Researcher: The site in question mixes two kinds of chemistry. Lysines and a glutamate ask for opposite charges, while tyrosine, phenylalanine, tryptophan and methionine side chains offer oily, largely aromatic surface. How does one small binder serve both? The target is an NYN domain-containing protein from bacteria, and the binder is a nanobody, which reaches its target mainly through three loops, CDR1, CDR2 and CDR3. Both chains are numbered sequentially from their first residue.

Target sequence: MQKPLDNFAYIDNTNLYKGCKAEGFKVDYIKFRRYLTERHKVKIAYMFIGFVAGNEEMYKQFQEWGYTLIFKPTIPNEGAIKGNCDAELVLQATIDFYEKKYEQAIIVTSDGDFACLVKFLQKSNSLGAILSPRLSERCSSLLKRIGVKITFLPEVKNLIEYIK

Starting nanobody: QVQLQESGGGLVQPGGSLRLSCAASGRDIEDYNASWFRQAPGKEREFVATAPWDGFRPFYADSVQGRFTVSRDNAKNTVYLQMNSLKPEDTAVYYCAIREGFGPGEGYDYWGQGTQVTVSS

Folding the sequences together gives this model.
């Protein structure tokens, strides 16, 4: 008898952090990792995060808490132009899909730049959830128009918020 | 606009203690990571300690681990560095710096002007 695979999460950390903060709460990353395991059967939680020299101990703490870090490429700020930081997430989720590493993908973002990945996963019956750090009115219309169920993290903040 | 002002530096004998303060104005710093750096004459600036965003442990450079303690008092909008068992090699200008959480960027958003610490007989 074959056992189902577990799920993987793909987390745009800047969107998660800033989105929850804009909705009035701080995410507790220990509680959030537990939430992903208990509510979404997540075995590997990929966190896509910008690299800042000198923050290595904070990156170690994320790893201790059960996140697998993938550092987004950075481009020096030359005016208003920045590189595409979302490509690493889409690439990793797509490779893992074709290598059959997860049952379903959990995509943590409110950003419409991920709409193509979400459509692909939906059509392939491999989308487990979209977890939006922002409430519906501030979540991208590109994501909402796909017609998939979106869980809005502020509505479950009692499970994931940091309380001093 | 956030402004940072360090204080508490001075001359101290080896083995002594000092407490540095970094007072912020213009915005609450509760949502920022706050770090201390130091720079001795002729050397590159080096990391000392971070009083991080809520939920993270403080962390320290190896050279100060066990001797220095970083803390914060959000009600006073102030970050502290308690320096014990001071050594001559701790002599430097100490800078306070803050950065909004985990946002993208290449470094710290705001820096103070620095306070001189001198450890000498």

Modeller: One caution first: every structure and every verdict here is computed, a judgement of how good the interface looks, with no experiment behind it.

In the starting model, the binder's CDR1 places Glu30 and Asp31 by the target's Lys26 and Lys21. In CDR2, Asp54 also pairs with Lys26, Phe56 lies against the target's Met58, Gln61, Phe62 and Trp65, and Arg57 pairs with Glu64. From CDR3, Phe102 reaches the target's Tyr17, Met58 and Phe62. This design is the first baseline.

Researcher: Start in CDR2, with asparagine in place of Arg57. What happens?

Modeller: The edit is predicted to weaken binding, so the baseline keeps Arg57. That arginine forms a salt bridge with the target's Glu64 and packs on Gln61, while its backbone hydrogen-bonds to Gln61. With asparagine, the model finds no pose it can trust, so the new contacts can't be read. A likely reason is the lost positive charge, since asparagine is neutral and cannot pair with Glu64.

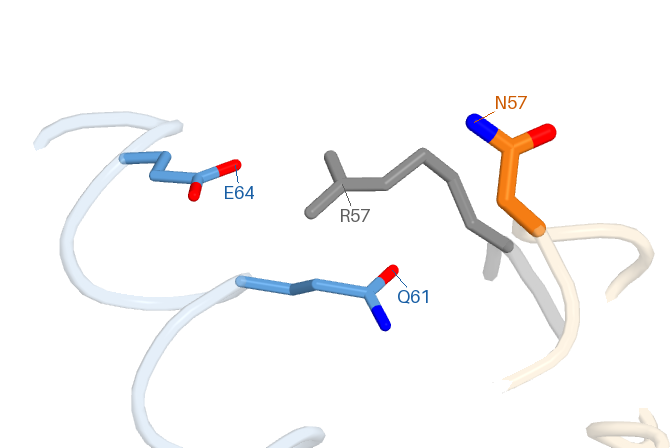
Asparagine in place of Arg57, laid onto the earlier pose, near target residues Gln61 and Glu64; old side chain gray, new one orange, target blue. These views use one predicted model apiece and draw its polar contacts as dashes; only those that persist from model to model count as bonds in the text.

Researcher: Two positions along the same loop, take tryptophan in place of Phe59.

Modeller: This candidate ranks far better and becomes the baseline. Phe59 packs on the target's Glu57 alone; Trp59 keeps that contact and adds Met58. The larger aromatic surface probably helps, because it covers more of the helix that carries both residues.

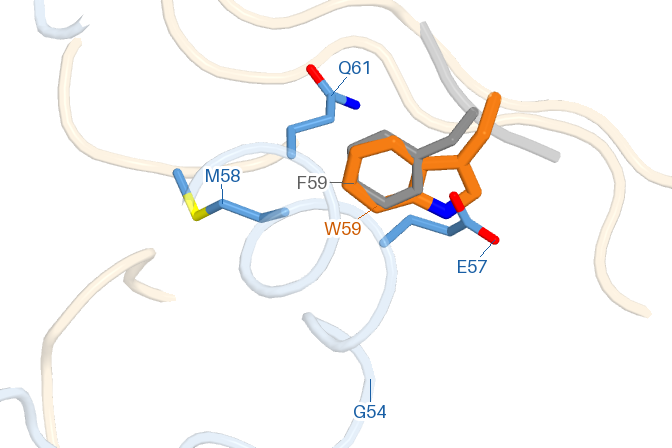
Tryptophan in place of Phe59, with target residues Gly54, Glu57, Met58 and Gln61.

Researcher: Now CDR3, with leucine in place of Glu100.

Modeller: It is more likely to bind, by the model, and is carried forward. Glu100 sits at the edge of the interface, only just within reach of the target's Val52 and Asn55. In the new model, the backbone of Leu100 hydrogen-bonds to Asn55. Elsewhere, the binder's Pro104 gains packing on Lys82, and Asp31 loses its packing on Lys21. The leucine side chain itself shows no contact, so the contacts only partly account for the gain.

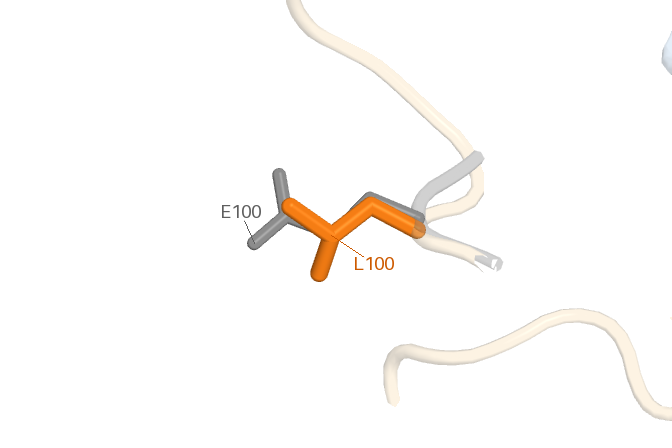
Leucine in place of Glu100; no target residue is close enough to be drawn.

Researcher: Back to CDR2: proline in place of Asp54?

Modeller: The candidate ranks worse, and Asp54 stays. In the current baseline, Asp54 bridges to two target lysines, Lys26 and Lys164, and packs on Tyr162. Proline keeps only the tyrosine contact. CDR1 shifts as well: Asp31 picks up a salt bridge with Lys26, while Glu30 loses its own with Lys21. Trp53 also gains packing on Tyr29. The probable cost is the missing negative charge at position 54, which those other gains don't make up for.

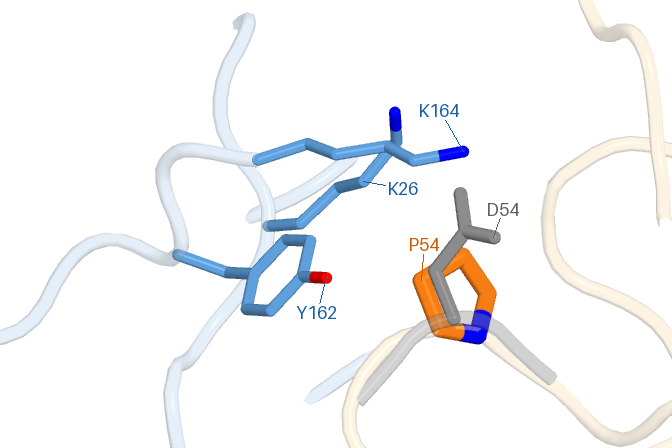
Proline in place of Asp54, with target residues Lys26, Tyr162 and Lys164.

Researcher: In CDR3, what about tyrosine in place of Phe102? It adds a single hydroxyl group.

Modeller: The edit is predicted to be strongly deleterious, and the baseline is unchanged. Phe102 packs among the target's Asn13, Tyr17, Ile49, Met58 and Phe62, a mostly oily setting. The tyrosine version yields no dependable pose. The added hydroxyl is polar, and it may be poorly suited to those surroundings.

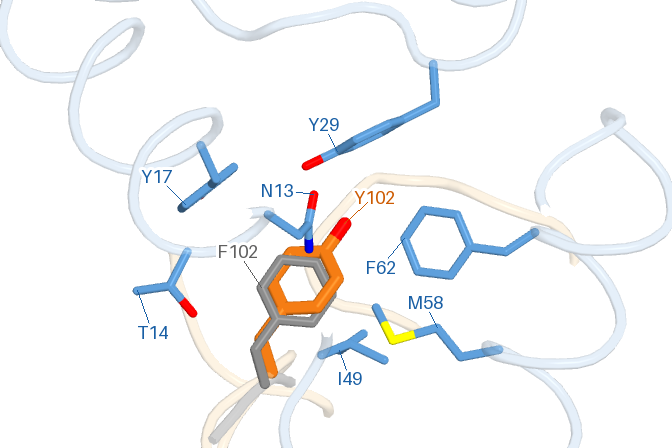
Tyrosine in place of Phe102, laid onto the earlier pose, with target residues Asn13, Thr14, Tyr17, Tyr29, Ile49, Met58 and Phe62.

Researcher: Position 54 again, this time asparagine in place of Asp54. The size is nearly the same, but the charge is gone.

Modeller: By the model it is far less likely to bind, so Asp54 remains. Both lysine salt bridges disappear, along with the packing on Tyr162. In their place, the asparagine side chain hydrogen-bonds to the backbone of the target's Val27. In CDR3, Leu100 also loses its backbone bond to Asn55. One neutral hydrogen bond seems a poor trade for two charge pairs.

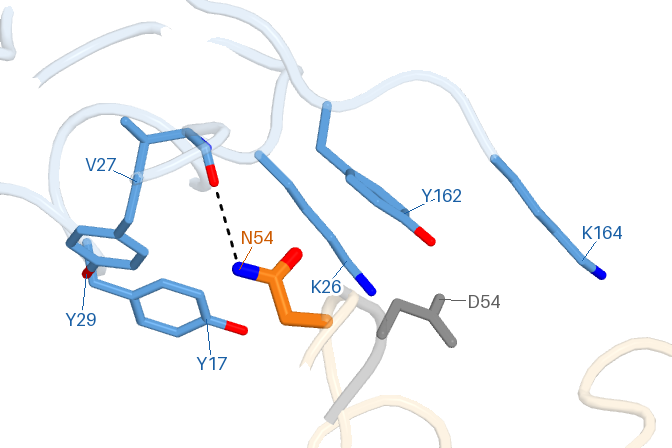
Asparagine in place of Asp54, with target residues Tyr17, Lys26, Val27, Tyr29, Tyr162 and Lys164.

Researcher: And glutamine in place of Asp54, neutral but longer?

Modeller: That is predicted to diminish binding too, though less severely than asparagine, and the baseline holds. Glutamine makes the same kind of bond to the backbone of Val27, keeps the packing on Tyr162 and adds Tyr29. Phe102 trades its contact with Ile49 for one with Lys18. The extra packing may soften the loss, but the salt bridges to Lys26 and Lys164 are again absent.

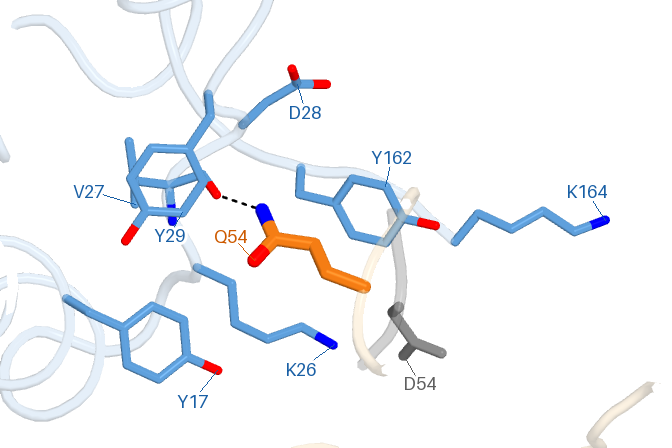
Glutamine in place of Asp54, with target residues Tyr17, Lys26, Val27, Asp28, Tyr29, Tyr162 and Lys164.

Researcher: Next, a small change in CDR3: serine in place of Gly103.

Modeller: It ranks far worse, and Gly103 is kept. The glycine makes only marginal contact with the target's Gly50, Phe51 and Val52, and the serine version gives no reliable pose to compare. The contacts don't explain so large a drop. Glycine is the most flexible residue, so the loop may depend on it here, but that is a guess.

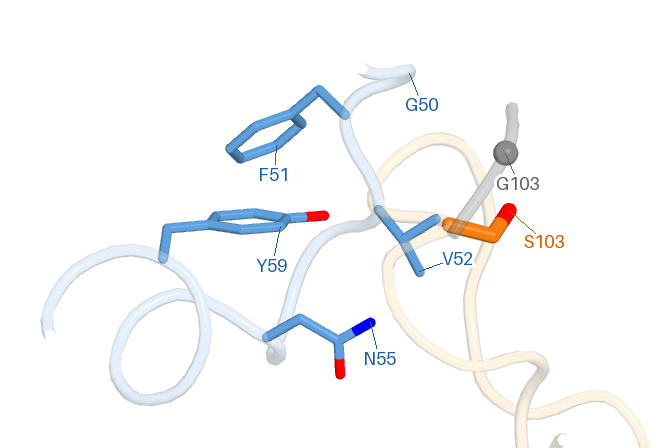
Serine in place of Gly103, laid onto the earlier pose, with target residues Gly50, Phe51, Val52, Asn55 and Tyr59.

Researcher: In CDR1, consider leucine in place of Asp31.

Modeller: The prediction is a large loss of binding, and the baseline retains Asp31. This aspartate forms a salt bridge with the target's Lys21, and it both hydrogen-bonds to and packs on Tyr17. With leucine, no convincing pose emerges. Leucine can offer neither the charge nor the hydrogen bond, which probably matters beside a lysine.

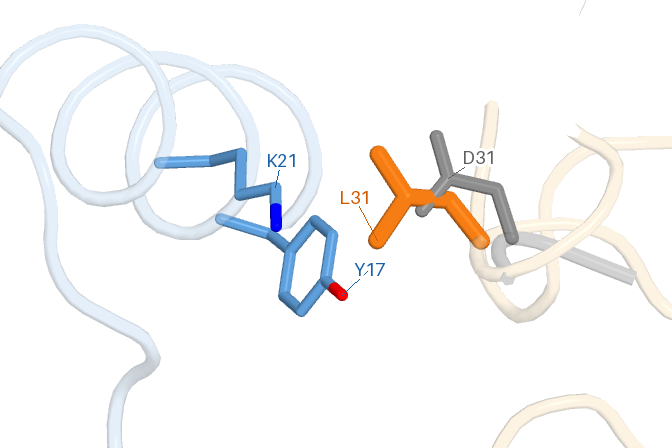
Leucine in place of Asp31, with target residues Tyr17 and Lys21.

Researcher: Return to position 57, with glycine in place of Arg57.

Modeller: This candidate ranks far worse, a bigger fall than asparagine brought, and Arg57 stays. Again the model offers no pose worth reading. Glycine has no side chain to pair with Glu64 or pack on Gln61. Both replacements remove the positive charge, which fits the idea that the charge matters.

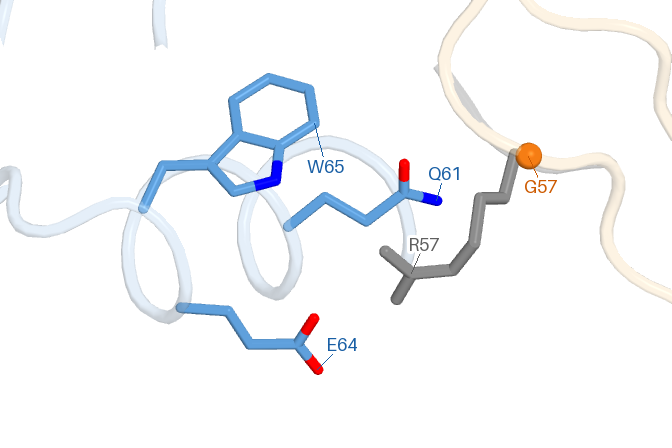
Glycine in place of Arg57, laid onto the earlier pose, with target residues Gln61, Glu64 and Trp65.

Researcher: Beside it, try histidine in place of Phe56.

Modeller: The edit is predicted to weaken binding greatly, so Phe56 is retained. Phe56 packs on Met58, Gln61, Phe62 and Trp65 of the target, and the histidine version has no credible pose. Histidine is aromatic too, but smaller and more polar, so it is probably a weaker match for this oily patch.

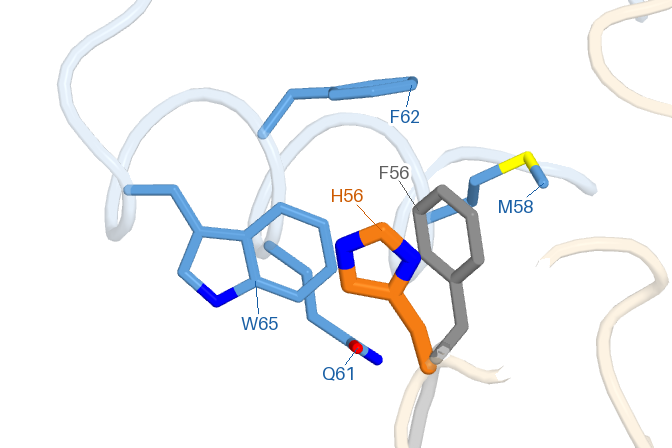
Histidine in place of Phe56, laid onto the earlier pose, with target residues Met58, Gln61, Phe62 and Trp65.

Researcher: What of isoleucine in place of Gly101, in CDR3?

Modeller: Predicted binding drops sharply, and the baseline keeps its glycine. The backbone of Gly101 hydrogen-bonds to the target's Asn55. Ile101 loses that bond, although its side chain packs on Tyr17 and Met58 and the neighbouring Gly103 gains a backbone bond to Thr14. More oily contact doesn't rescue the candidate; the added bulk may push the loop out of its preferred place.

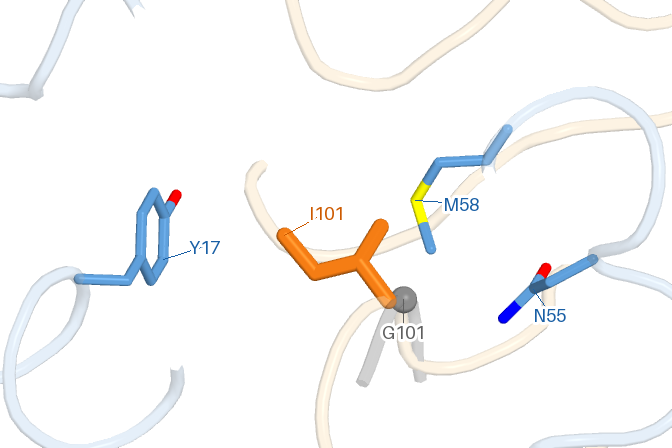
Isoleucine in place of Gly101, with target residues Tyr17, Asn55 and Met58.

Researcher: In CDR2, isoleucine in place of Trp53?

Modeller: This one is predicted to strengthen binding, and it becomes the baseline. Trp53 packs on the target's Tyr17 and Met58, and Ile53 touches the same two. Around it, Phe56 and Phe102 both gain packing on Tyr29, and Asp31 gains packing on Lys21, while Pro104 lets go of Lys82. A smaller oily side chain may leave its neighbours room to settle closer.

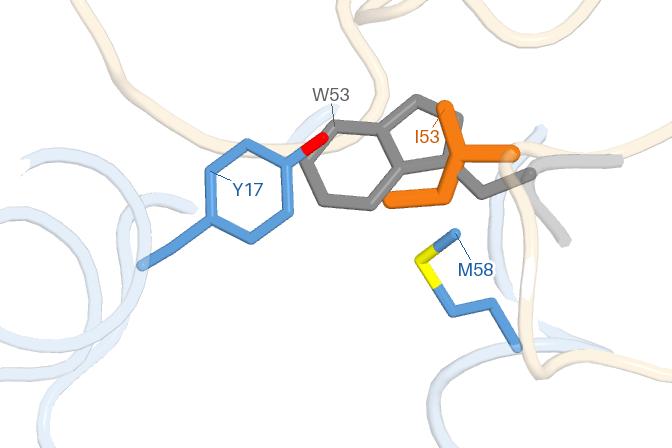
Isoleucine in place of Trp53, with target residues Tyr17 and Met58.

Researcher: With that in place, consider tryptophan in place of Phe56.

Modeller: It ranks worse, and Phe56 stays. Trp56 touches the same five target residues as Phe56 does: Tyr29, Met58, Gln61, Phe62 and Trp65. The one listed loss is Phe102's packing on Tyr29. The contacts therefore explain little, though the larger ring may crowd its neighbour.

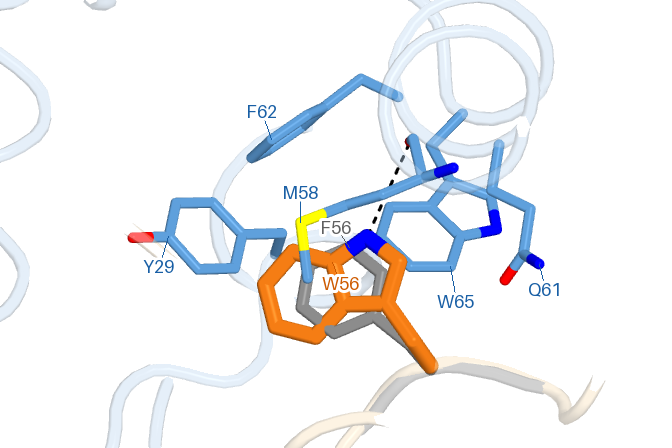
Tryptophan in place of Phe56, with target residues Tyr29, Met58, Gln61, Phe62 and Trp65.

Researcher: And glutamate in place of Asp54, which keeps the charge on a longer side chain?

Modeller: The edit is predicted to be neutral, so the baseline stays as it is. Glu54 keeps the salt bridges with Lys26 and Lys164 and the packing on Tyr162. The negative charge appears to matter more here than the exact length of the side chain.

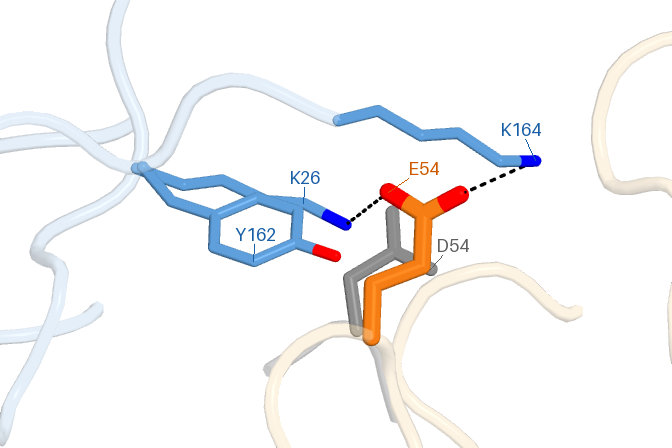
Glutamate in place of Asp54, with target residues Lys26, Tyr162 and Lys164.

Researcher: Which design stands as the overall best?

Modeller: The baseline with Ile53, Trp59 and Leu100, which ranks far better than the starting nanobody, with a confidently predicted interface.

Best design: QVQLQESGGGLVQPGGSLRLSCAASGRDIEDYNASWFRQAPGKEREFVATAPIDGFRPWYADSVQGRFTVSRDNAKNTVYLQMNSLKPEDTAVYYCAIRLGFGPGEGYDYWGQGTQVTVSS

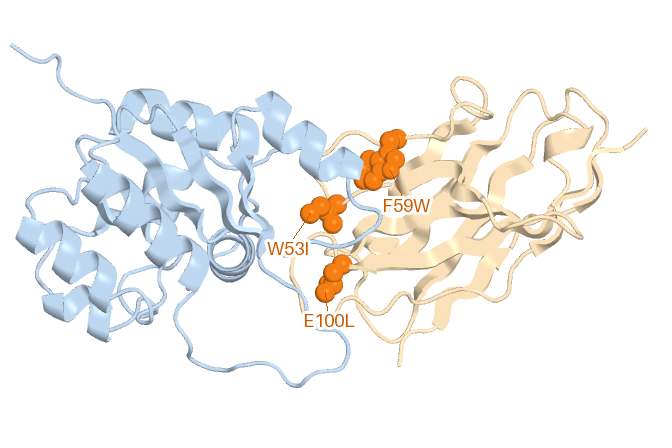
The whole complex, target pale blue and binder pale orange, with the side chains that differ from the start as orange spheres.

Researcher: So what does this target want from a binder?

Modeller: The predictions favor negative charge facing the lysines. At position 54, aspartate and glutamate do equally well, while proline, asparagine and glutamine all lose. At position 31, aspartate is preferred to leucine, the only alternative tried. Position 57 calls for the reverse charge: arginine, facing Glu64, beats both asparagine and glycine.

The oily patch wants hydrophobic side chains of the right size. Phenylalanine is favored at 56 over histidine and tryptophan, and at 102 over tyrosine. Tryptophan suits 59, where it reaches Met58, yet isoleucine does better than tryptophan at 53. Bigger is not always better.

In CDR3, leucine is preferred to glutamate at 100, for reasons only partly visible. Glycine is favored at 101 and 103, but each was tested against a single replacement. Glu30, Asn33 and Arg99 also touch the target, and no edit tests them.

What to avoid, then, is neutralizing the charged positions, adding polarity to the phenylalanines, or putting side chains on the CDR3 glycines.